# Shaping a minibinder for a pyridoxamine 5'-phosphate oxidase family protein

A tryptophan, flanked by a proline and an arginine, sits in a long loop of the target, a pyridoxamine 5'-phosphate oxidase family protein from Actinomycetota. This loop and the neighboring strands form the site for a helical, 90-residue minibinder. All structures and outcomes here are computed, and none has been tested by experiment.

Target: MGGEHDLGEKARQIIDANRYLTLATADDDGRPWACPVWFAHDAYAHFLWVSRPDARHSRNIAARPEIGFVVFDSAVVPGTAQALYVDAVAEEVGADEVESAIATYSVRSQAQDIGPWRTADVIGPAPHRVYRARARSCSLLSGGDRRIAVDLARK

Starting binder: MDKEKEERYLEIGDAALEAALSEAKDLYDLAEKFGLDKEEAEFGYFVIMATRGNKKYRERIKKALEKKDYRALERAIDDYREFYALIFGN

Modelled complex:
């Protein structure tokens, strides 16, 4: 009962406390790129952001959808930092899901005073699109310096 | 310098401001109305985004458009894009 539930809640708290995640992507040649994005999420299972399709991280995702990302607060004093490490598969959200995805994104963007979003803002002549990462596994450092798998889902 | 370009961008800006404040119009409507090229669509888009996303940029945009001051409008958009670029990862 104890550690596993505690670690899942800690992981969710890290997500809730931070506004940005940092993507780790790579091109077909394996050249890495790190890029922060502001994000929203759907029940901690899907992570959503808005970017240009011609941005480097977007082009990398189109070529190699397997990514990693981290969530952490870099401003805390050393010795108190916590980080979430995520393996994921990312994609541009397809036409049949974009309305639902941007609606979810818009809830958090309004809560953080960066404005509402509508479907028209991420399709057609708009320069931005919606992206989604589906988490395959998540981990924290705990038990000393051990990487421990966590389950982001609530009971 | 190019008054015709500036006047066109001010017209796009006025329509984009209206679209930002209205649920009935969007960037697609602007693109049809003006026959927007890629750069013009991007400009109209960021007028919409800045207006919805931040009250201070909304007021700067409104004032620039009321005065037909293209340079003030351009500066407000450039500032918004610079300081909000991290949201989109660019």
């Amino acid at each position: 009962m104890g550690g596993e539930h505690d670690l899942g809640e800690k992981a969710r708290q890290i997500i809730d406390a931070n506004r940005y995640l940092t993507l780790a992507t790579a091109d077909d040649d394996g050249r890495p790129w790190a890029c922060p994005v502001w994000f929203a999420h759907d029940a901690y299972a899907h992570f959503l952001w808005v970017s240009r399709p011609d941005a480097r991280h977007s082009r990398n995702i189109a070529a190699r959808p397997e990514i990693g990302f981290v969530v952490f607060d870099s401003a805390v004093v050393p010795g108190t930092a916590q980080a979430l490490y995520v393996d994921a598969v990312a994609e541009e959200v397809g036409a049949d899901e974009v309305e639902s995805a941007i609606a979810t994104y818009s809830v958090r963007s309004q809560a953080q005073d960066i404005g509402p979003w509508r479907t028209a803002d991420v399709i057609g002549p708009a320069p931005h699109r919606v992206y989604r990462a589906r988490a395959r596994s998540c981990s924290l450092l705990s038990g000393g310096d051990r990487r421990i798998a966590v389950d982001l889902a609530r009971k | 310098m190019d008054k015709e370009k500036e006047e066109r961008y001010l017209e796009i800006g006025d329509a984009a401001l209206e679209a930002a404040l209205s649920e009935a119009k969007d960037l697609y409507d602007l693109a049809e109305k003006f026959g927007l090229d890629k750069e013009e669509a991007e400009f109209g888009y960021f007028v919409i985004m800045a207006t919805r996303g931040n009250k201070k940029y909304r007021e700067r945009i409104k004032k620039a458009l009321e005065k037909k001051d293209y340079r003030a409008l351009e500066r407000a958009i450039d500032d918004y894009r610079e300081f909000y670029a991290l949201i989109f990862g660019n």

Every replacement is in the binder. Each variant is compared with its parent, the best design so far.

## 1. Tyr28 to Leu, Asn90 to Gln

Tyr28, in helix 2, grazes target Pro125, while the terminal Asn90 rests on target Arg52. The pair seems to enhance predicted affinity and is carried forward. Leu28 packs against target Ala120 and Pro125, and Gln90 makes a backbone hydrogen bond with target Arg56. Either change could be responsible.

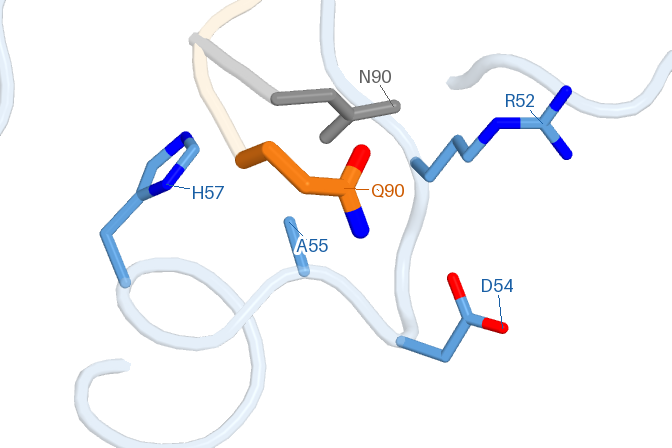
Asn90 to Gln near target Arg52 and His57, with the old side chain gray, the new one orange and target residues blue. The close-ups each come from a single predicted structure, whose polar contacts are dashed; the discussion ignores those that don't recur across predictions.

## 2. Glu42 to Trp, Phe46 to Leu, Gly89 to Tyr

In helix 3, Glu42 forms a salt bridge with target Arg52 and Phe46 touches target His128. Gly89, in the tail, brushes target Pro36 and its neighbors. With these replacements, much predicted affinity is lost. Trp42 reaches target Pro127 and His128, Tyr89 meets target Tyr20 and Pro36, and Leu46 has no steady partner. The added packing apparently cannot repay the loss of the salt bridge and several hydrogen bonds.

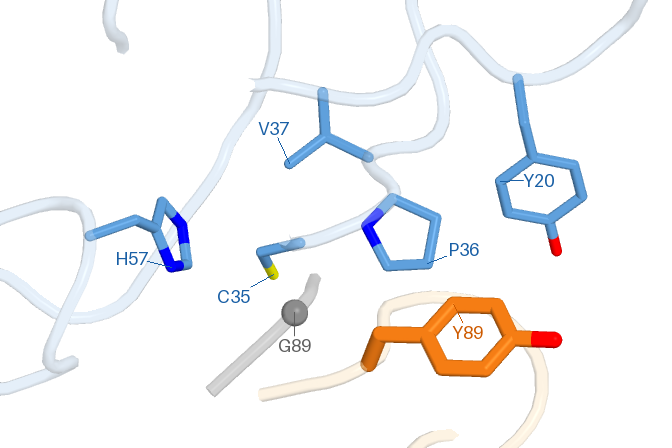
Gly89 to Tyr beside target Tyr20 and Pro36.

## 3. Phe46 to Asn, Tyr84 to Glu

Phe46 lies against target His128, whereas Tyr84, in helix 5, has no lasting target contact. Here the prediction is sharply reduced binding. Neither new residue engages the target, and binder Ala31 leaves target Pro125. Exchanging two aromatic rings for polar groups may unsettle the binder's own packing.

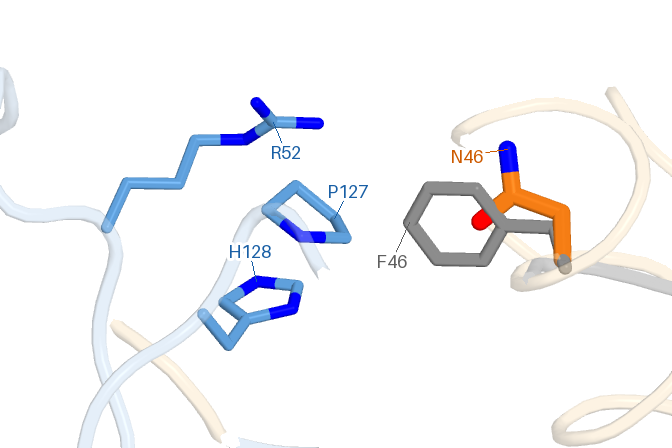
Phe46 to Asn near target Pro127 and His128.

## 4. Glu23 to Pro, Met49 to Arg, Tyr84 to Met

Glu23, in a loop, skims target Arg118. Met49, in helix 3, packs on target Trp117 and Asp121, and Tyr84 has no steady partner. The modelled interaction gains strength, making this the new parent. Arg49 keeps that packing, adding a salt bridge to target Asp121 and hydrogen bonds to the backbone of target Ile114 and Pro116. Met84 reaches target Ile114, while Pro23 remains marginal. Arginine's long stem and charged tip plausibly suit this mixed surface, though its contribution is not isolated.

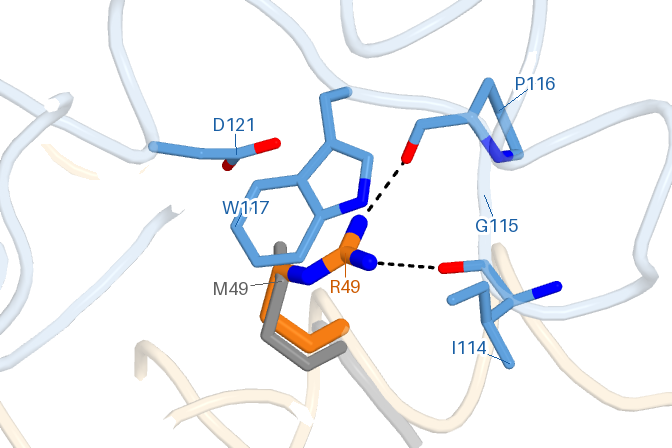
Met49 to Arg among target Ile114, Pro116, Trp117 and Asp121.

## 5. Lys67 to Asn, Ile87 to Val, Phe88 to Tyr

Lys67, in helix 4, makes no steady target contact. In helix 5, Ile87 touches target Trp38 and Ile114, and Phe88 touches target Val50, Trp117 and His128. The replacements seem to leave predicted affinity intact, and the parent stays. Val87 retains both partners, and Tyr88 retains both target rings but loses Val50. Preserving most of the packing probably suffices.

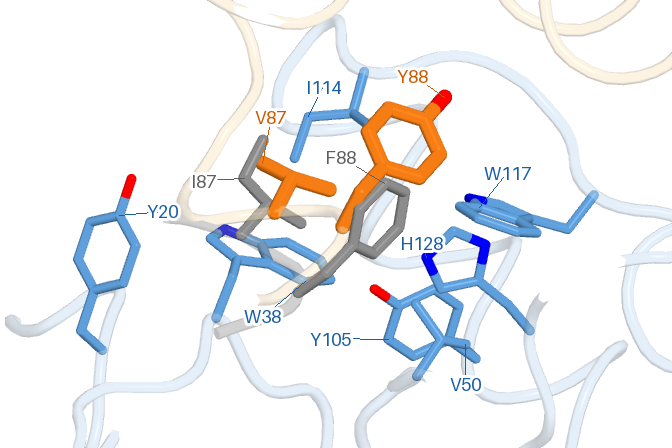
Phe88 to Tyr and Ile87 to Val near target Trp38, Ile114, Trp117 and His128.

## 6. Glu6 to Lys, Arg71 to Glu, Phe88 to Tyr

Glu6 (helix 1) and Arg71 (helix 5) lack target partners. Besides packing, Phe88 makes a backbone hydrogen bond to target Ser51. As a result of these changes, computed affinity is neither gained nor lost, and they are set aside. The reversed charges stay off the interface, and Tyr88 trades the Ser51 bond for one with target His128. Either ring appears acceptable here.

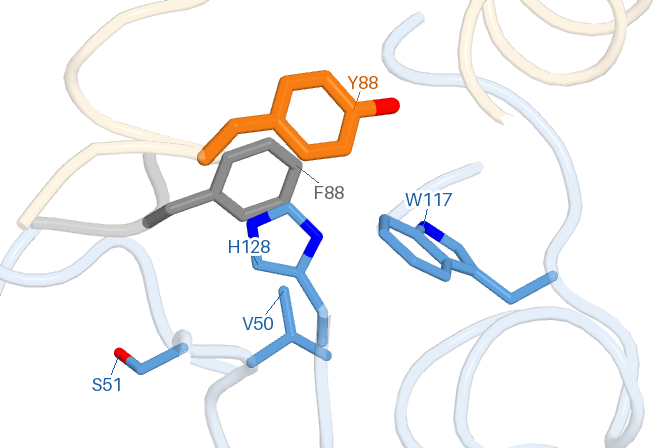
Phe88 to Tyr near target Val50, Ser51, Trp117 and His128.

## 7. Arg49 to Leu, Arg52 to Gln, Gly53 to Asp

Along helix 3, binder Arg49 and Arg52 both pair with target Asp121, and Gly53 grazes target Asp113 and Gly115. The forecast is much weaker binding. Leu49 still packs, Gln52 hydrogen-bonds to target Arg118 and Asp121, and Asp53 bonds to the backbone of target Gly115. These contacts are probably poor substitutes for two salt bridges.

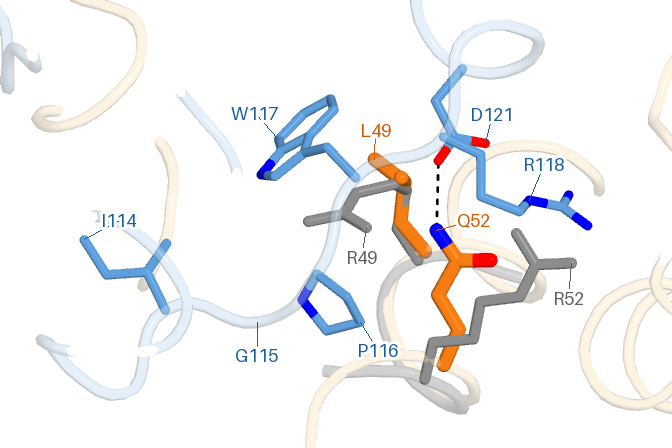
Arg49 to Leu and Arg52 to Gln near target Trp117, Arg118 and Asp121.

## 8. Asp26 to Leu, Arg49 to Leu, Arg52 to Glu

The loop residue Asp26 pairs with target Arg118. Both binder arginines pair with target Asp121, although the one at 52 also sits near the like charge of target Arg118. The modelled interaction loses considerable strength. Glu52 forms a salt bridge with target Arg118, but Leu26 detaches, Leu49 keeps only target Trp117, and binder Ser22 and Lys25 lose their backbone bonds to Arg118. Relieving one repulsion seems not to offset these losses.

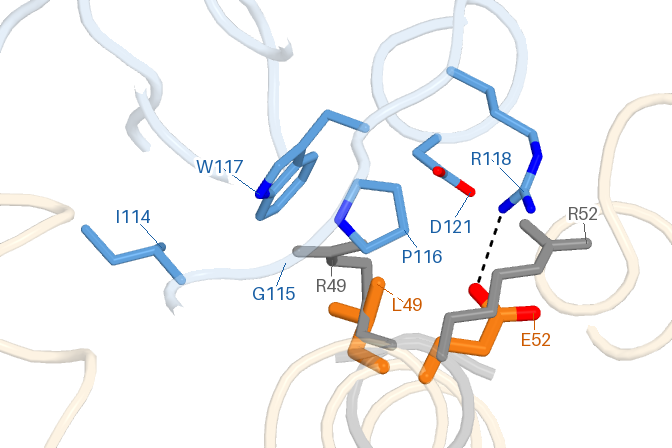
Arg49 to Leu and Arg52 to Glu near target Trp117, Arg118 and Asp121.

## 9. Asp2 to Ser, Ala24 to Asp, Gly89 to Ala

Asp2 and Ala24, both in loops, have no steady partners, and Gly89 only brushes target Cys35, Pro36, Val37 and His57. The combination seems to enhance predicted affinity and becomes the parent. Ser2 stays free, and Asp24 just reaches target Arg118. Ala89 packs on target Tyr20, while binder Phe88 gains target Trp38 and Gln90 gains target Val37. A better-seated tail may explain the result, which comes despite binder Phe46 leaving target His128.

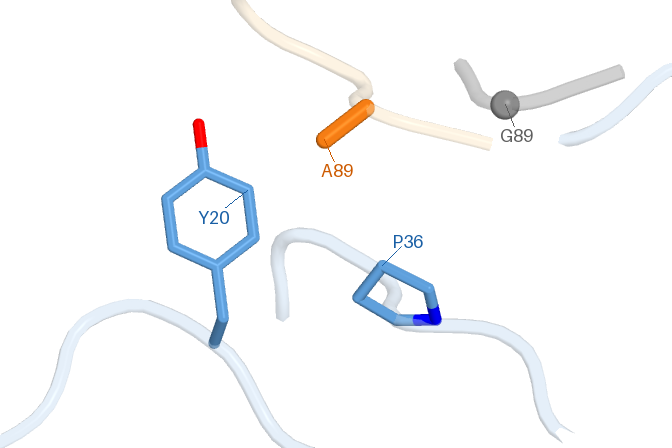
Gly89 to Ala beside target Tyr20 and Pro36, with the old binder superimposed on the new pose.

## 10. Leu27 to His, Arg52 to Gln

Leu27, in helix 2, covers target Pro125 and Ala126. Binder Arg52 lies along target Pro116 and Arg118 and pairs with Asp121. With this exchange, a large share of predicted affinity is lost. His27 keeps its packing and adds a hydrogen bond to the backbone of target Ala120, but Gln52 scarcely reaches its neighbors. Losing the arginine is the likelier cause.

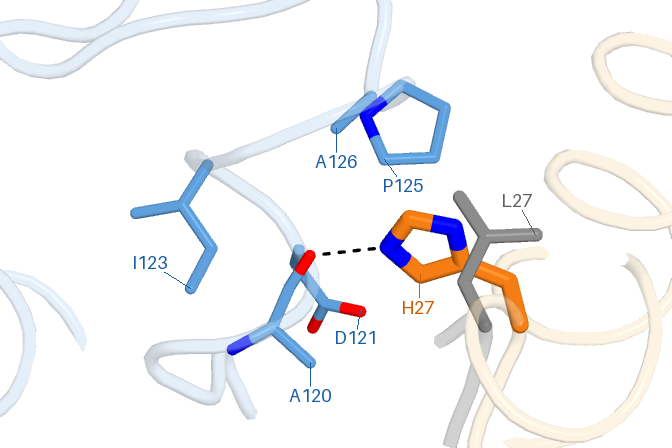
Leu27 to His near target Ala120, Pro125 and Ala126.

## 11. Asp24 to Ala, Arg49 to Met, Ala89 to Gly

Asp24 skims target Arg118, Arg49 bonds to target Pro116 and Asp121, and Ala89 touches target Tyr20. Restoring the three starting residues is predicted to reduce binding. Met49 packs on target Trp117 and Asp121 but cannot supply arginine's polar bonds. Ala24 and Gly89 also lose their contacts, so the cost may be shared.

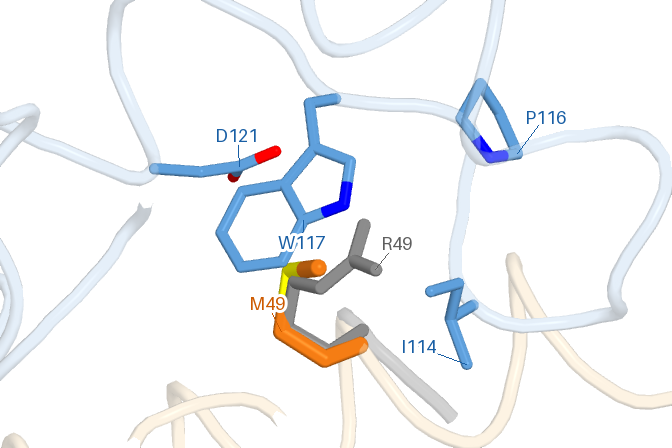
Arg49 to Met near target Pro116, Trp117 and Asp121.

## 12. Ile87 to Val, Ala89 to Gly

Ile87 packs on target Trp38 and Ile114, and Ala89 on target Tyr20. The modelled interaction keeps about the strength of the parent, which is retained. Val87 loses target Ile114 but regains a backbone bond with Trp38, and Gly89 sits loosely. Since glycine is tolerated here, the Arg49 replacement becomes the stronger suspect in variant 11.

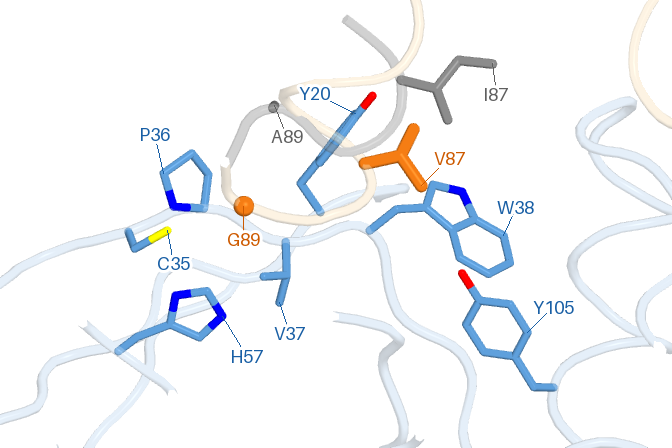
Ile87 to Val and Ala89 to Gly near target Tyr20, Pro36 and Trp38.

## 13. Leu28 to Ile, Gln90 to Asn

Leu28 touches target Pro125, while Gln90 lies against target Cys35, Val37, Ser51 and His57. The pair seems to leave computed affinity unchanged and is not adopted. Ile28 adds target Ala120 and Ile123. The shorter Asn90 packs less but keeps hydrogen bonds to target Ser51 and the Val50 backbone. Both replacements conserve side-chain chemistry, which likely explains the tolerance.

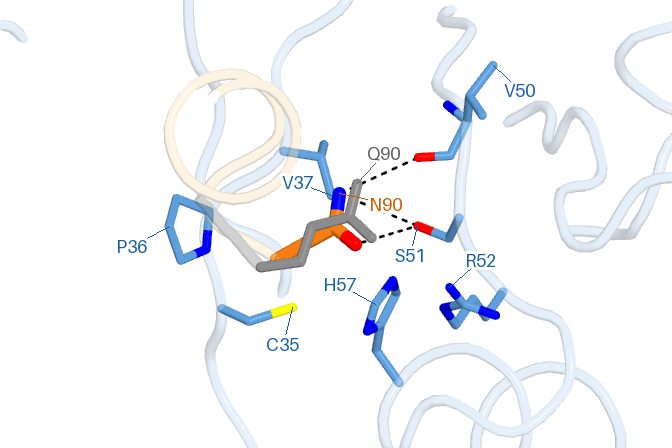
Gln90 to Asn among target Val37, Val50, Ser51 and His57.

## 14. Leu28 to Trp, Glu42 to Trp, Ala89 to Tyr

Leu28 rests on target Pro125, Glu42 pairs with target Arg52, and Ala89 meets target Tyr20. As a result of these enlargements, predicted affinity falls steeply. Trp28 shifts to target Ala120 and Ile123, Trp42 packs on target Arg52 and Pro127 with no salt bridge, and Tyr89 adds target Pro36. As in variant 2, lost charge pairing or excess bulk could be responsible.

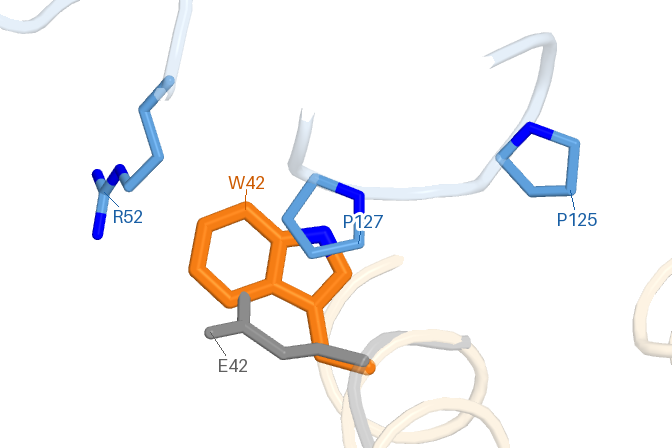
Glu42 to Trp beside target Arg52 and Pro127.

## 15. Tyr45 to Phe, Ala89 to Met

Tyr45, in helix 3, packs on target Asp121, Ala126, Pro127 and His128, and hydrogen-bonds to the last. Ala89 contacts target Tyr20. The prediction is essentially unchanged binding, so the parent stands. Phe45 keeps most of the packing, suggesting that the ring matters more than the hydroxyl. Met89 reaches target Tyr20 and Pro36, so this position can take some bulk. Binder Arg49 loses its salt bridge but gains a hydrogen bond to the target backbone, which may compensate.

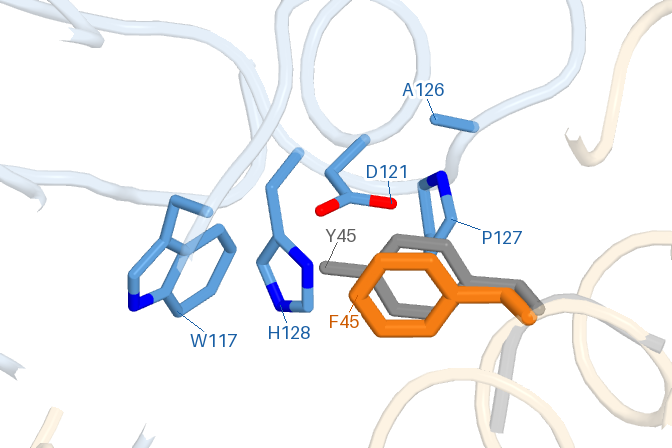
Tyr45 to Phe near target Trp117, Asp121, Pro127 and His128.

## What the target asks of a binder

The best design is variant 9, which also carries the replacements of variants 1 and 4. It is predicted to bind far better than the start, with a confidently modelled interface.

Final binder: MSKEKEERYLEIGDAALEAALSPDKDLLDLAEKFGLDKEEAEFGYFVIRATRGNKKYRERIKKALEKKDYRALERAIDDYREFMALIFAQ

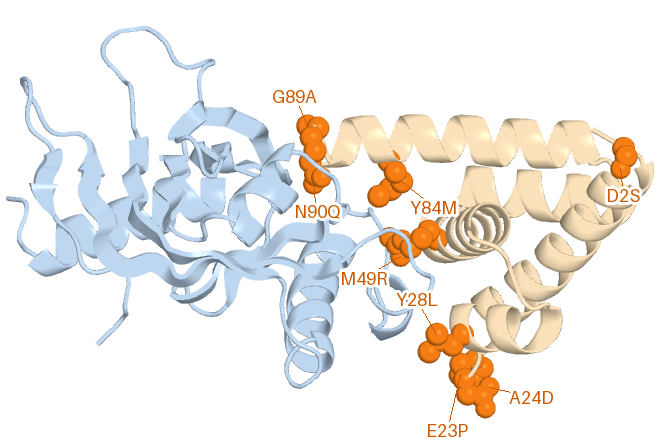
The final complex, with the target pale blue, the binder pale orange and side chains that differ from the start as orange spheres.

The predictions favor arginines at binder positions 49 and 52, facing target Asp121 and its adjoining loop, and glutamate at 42, facing target Arg52. They favor aromatic rings at 45 and 88, around target Trp117 and His128, and aliphatic side chains at 27 and 28, over target Pro125. Near the binder's end, Ile or Val suits 87, Ala, Gly or Met suits 89, and an amide suits 90.

The modelled designs fare poorly when they remove either arginine, combine Trp42 with Tyr89, or replace Phe46. Loss of the backbone bond from binder Ser22 to target Arg118 also recurs among the weakest. Because replacements always come in groups, these preferences are inferences, and the most consistent is to keep the charged side chains of helix 3.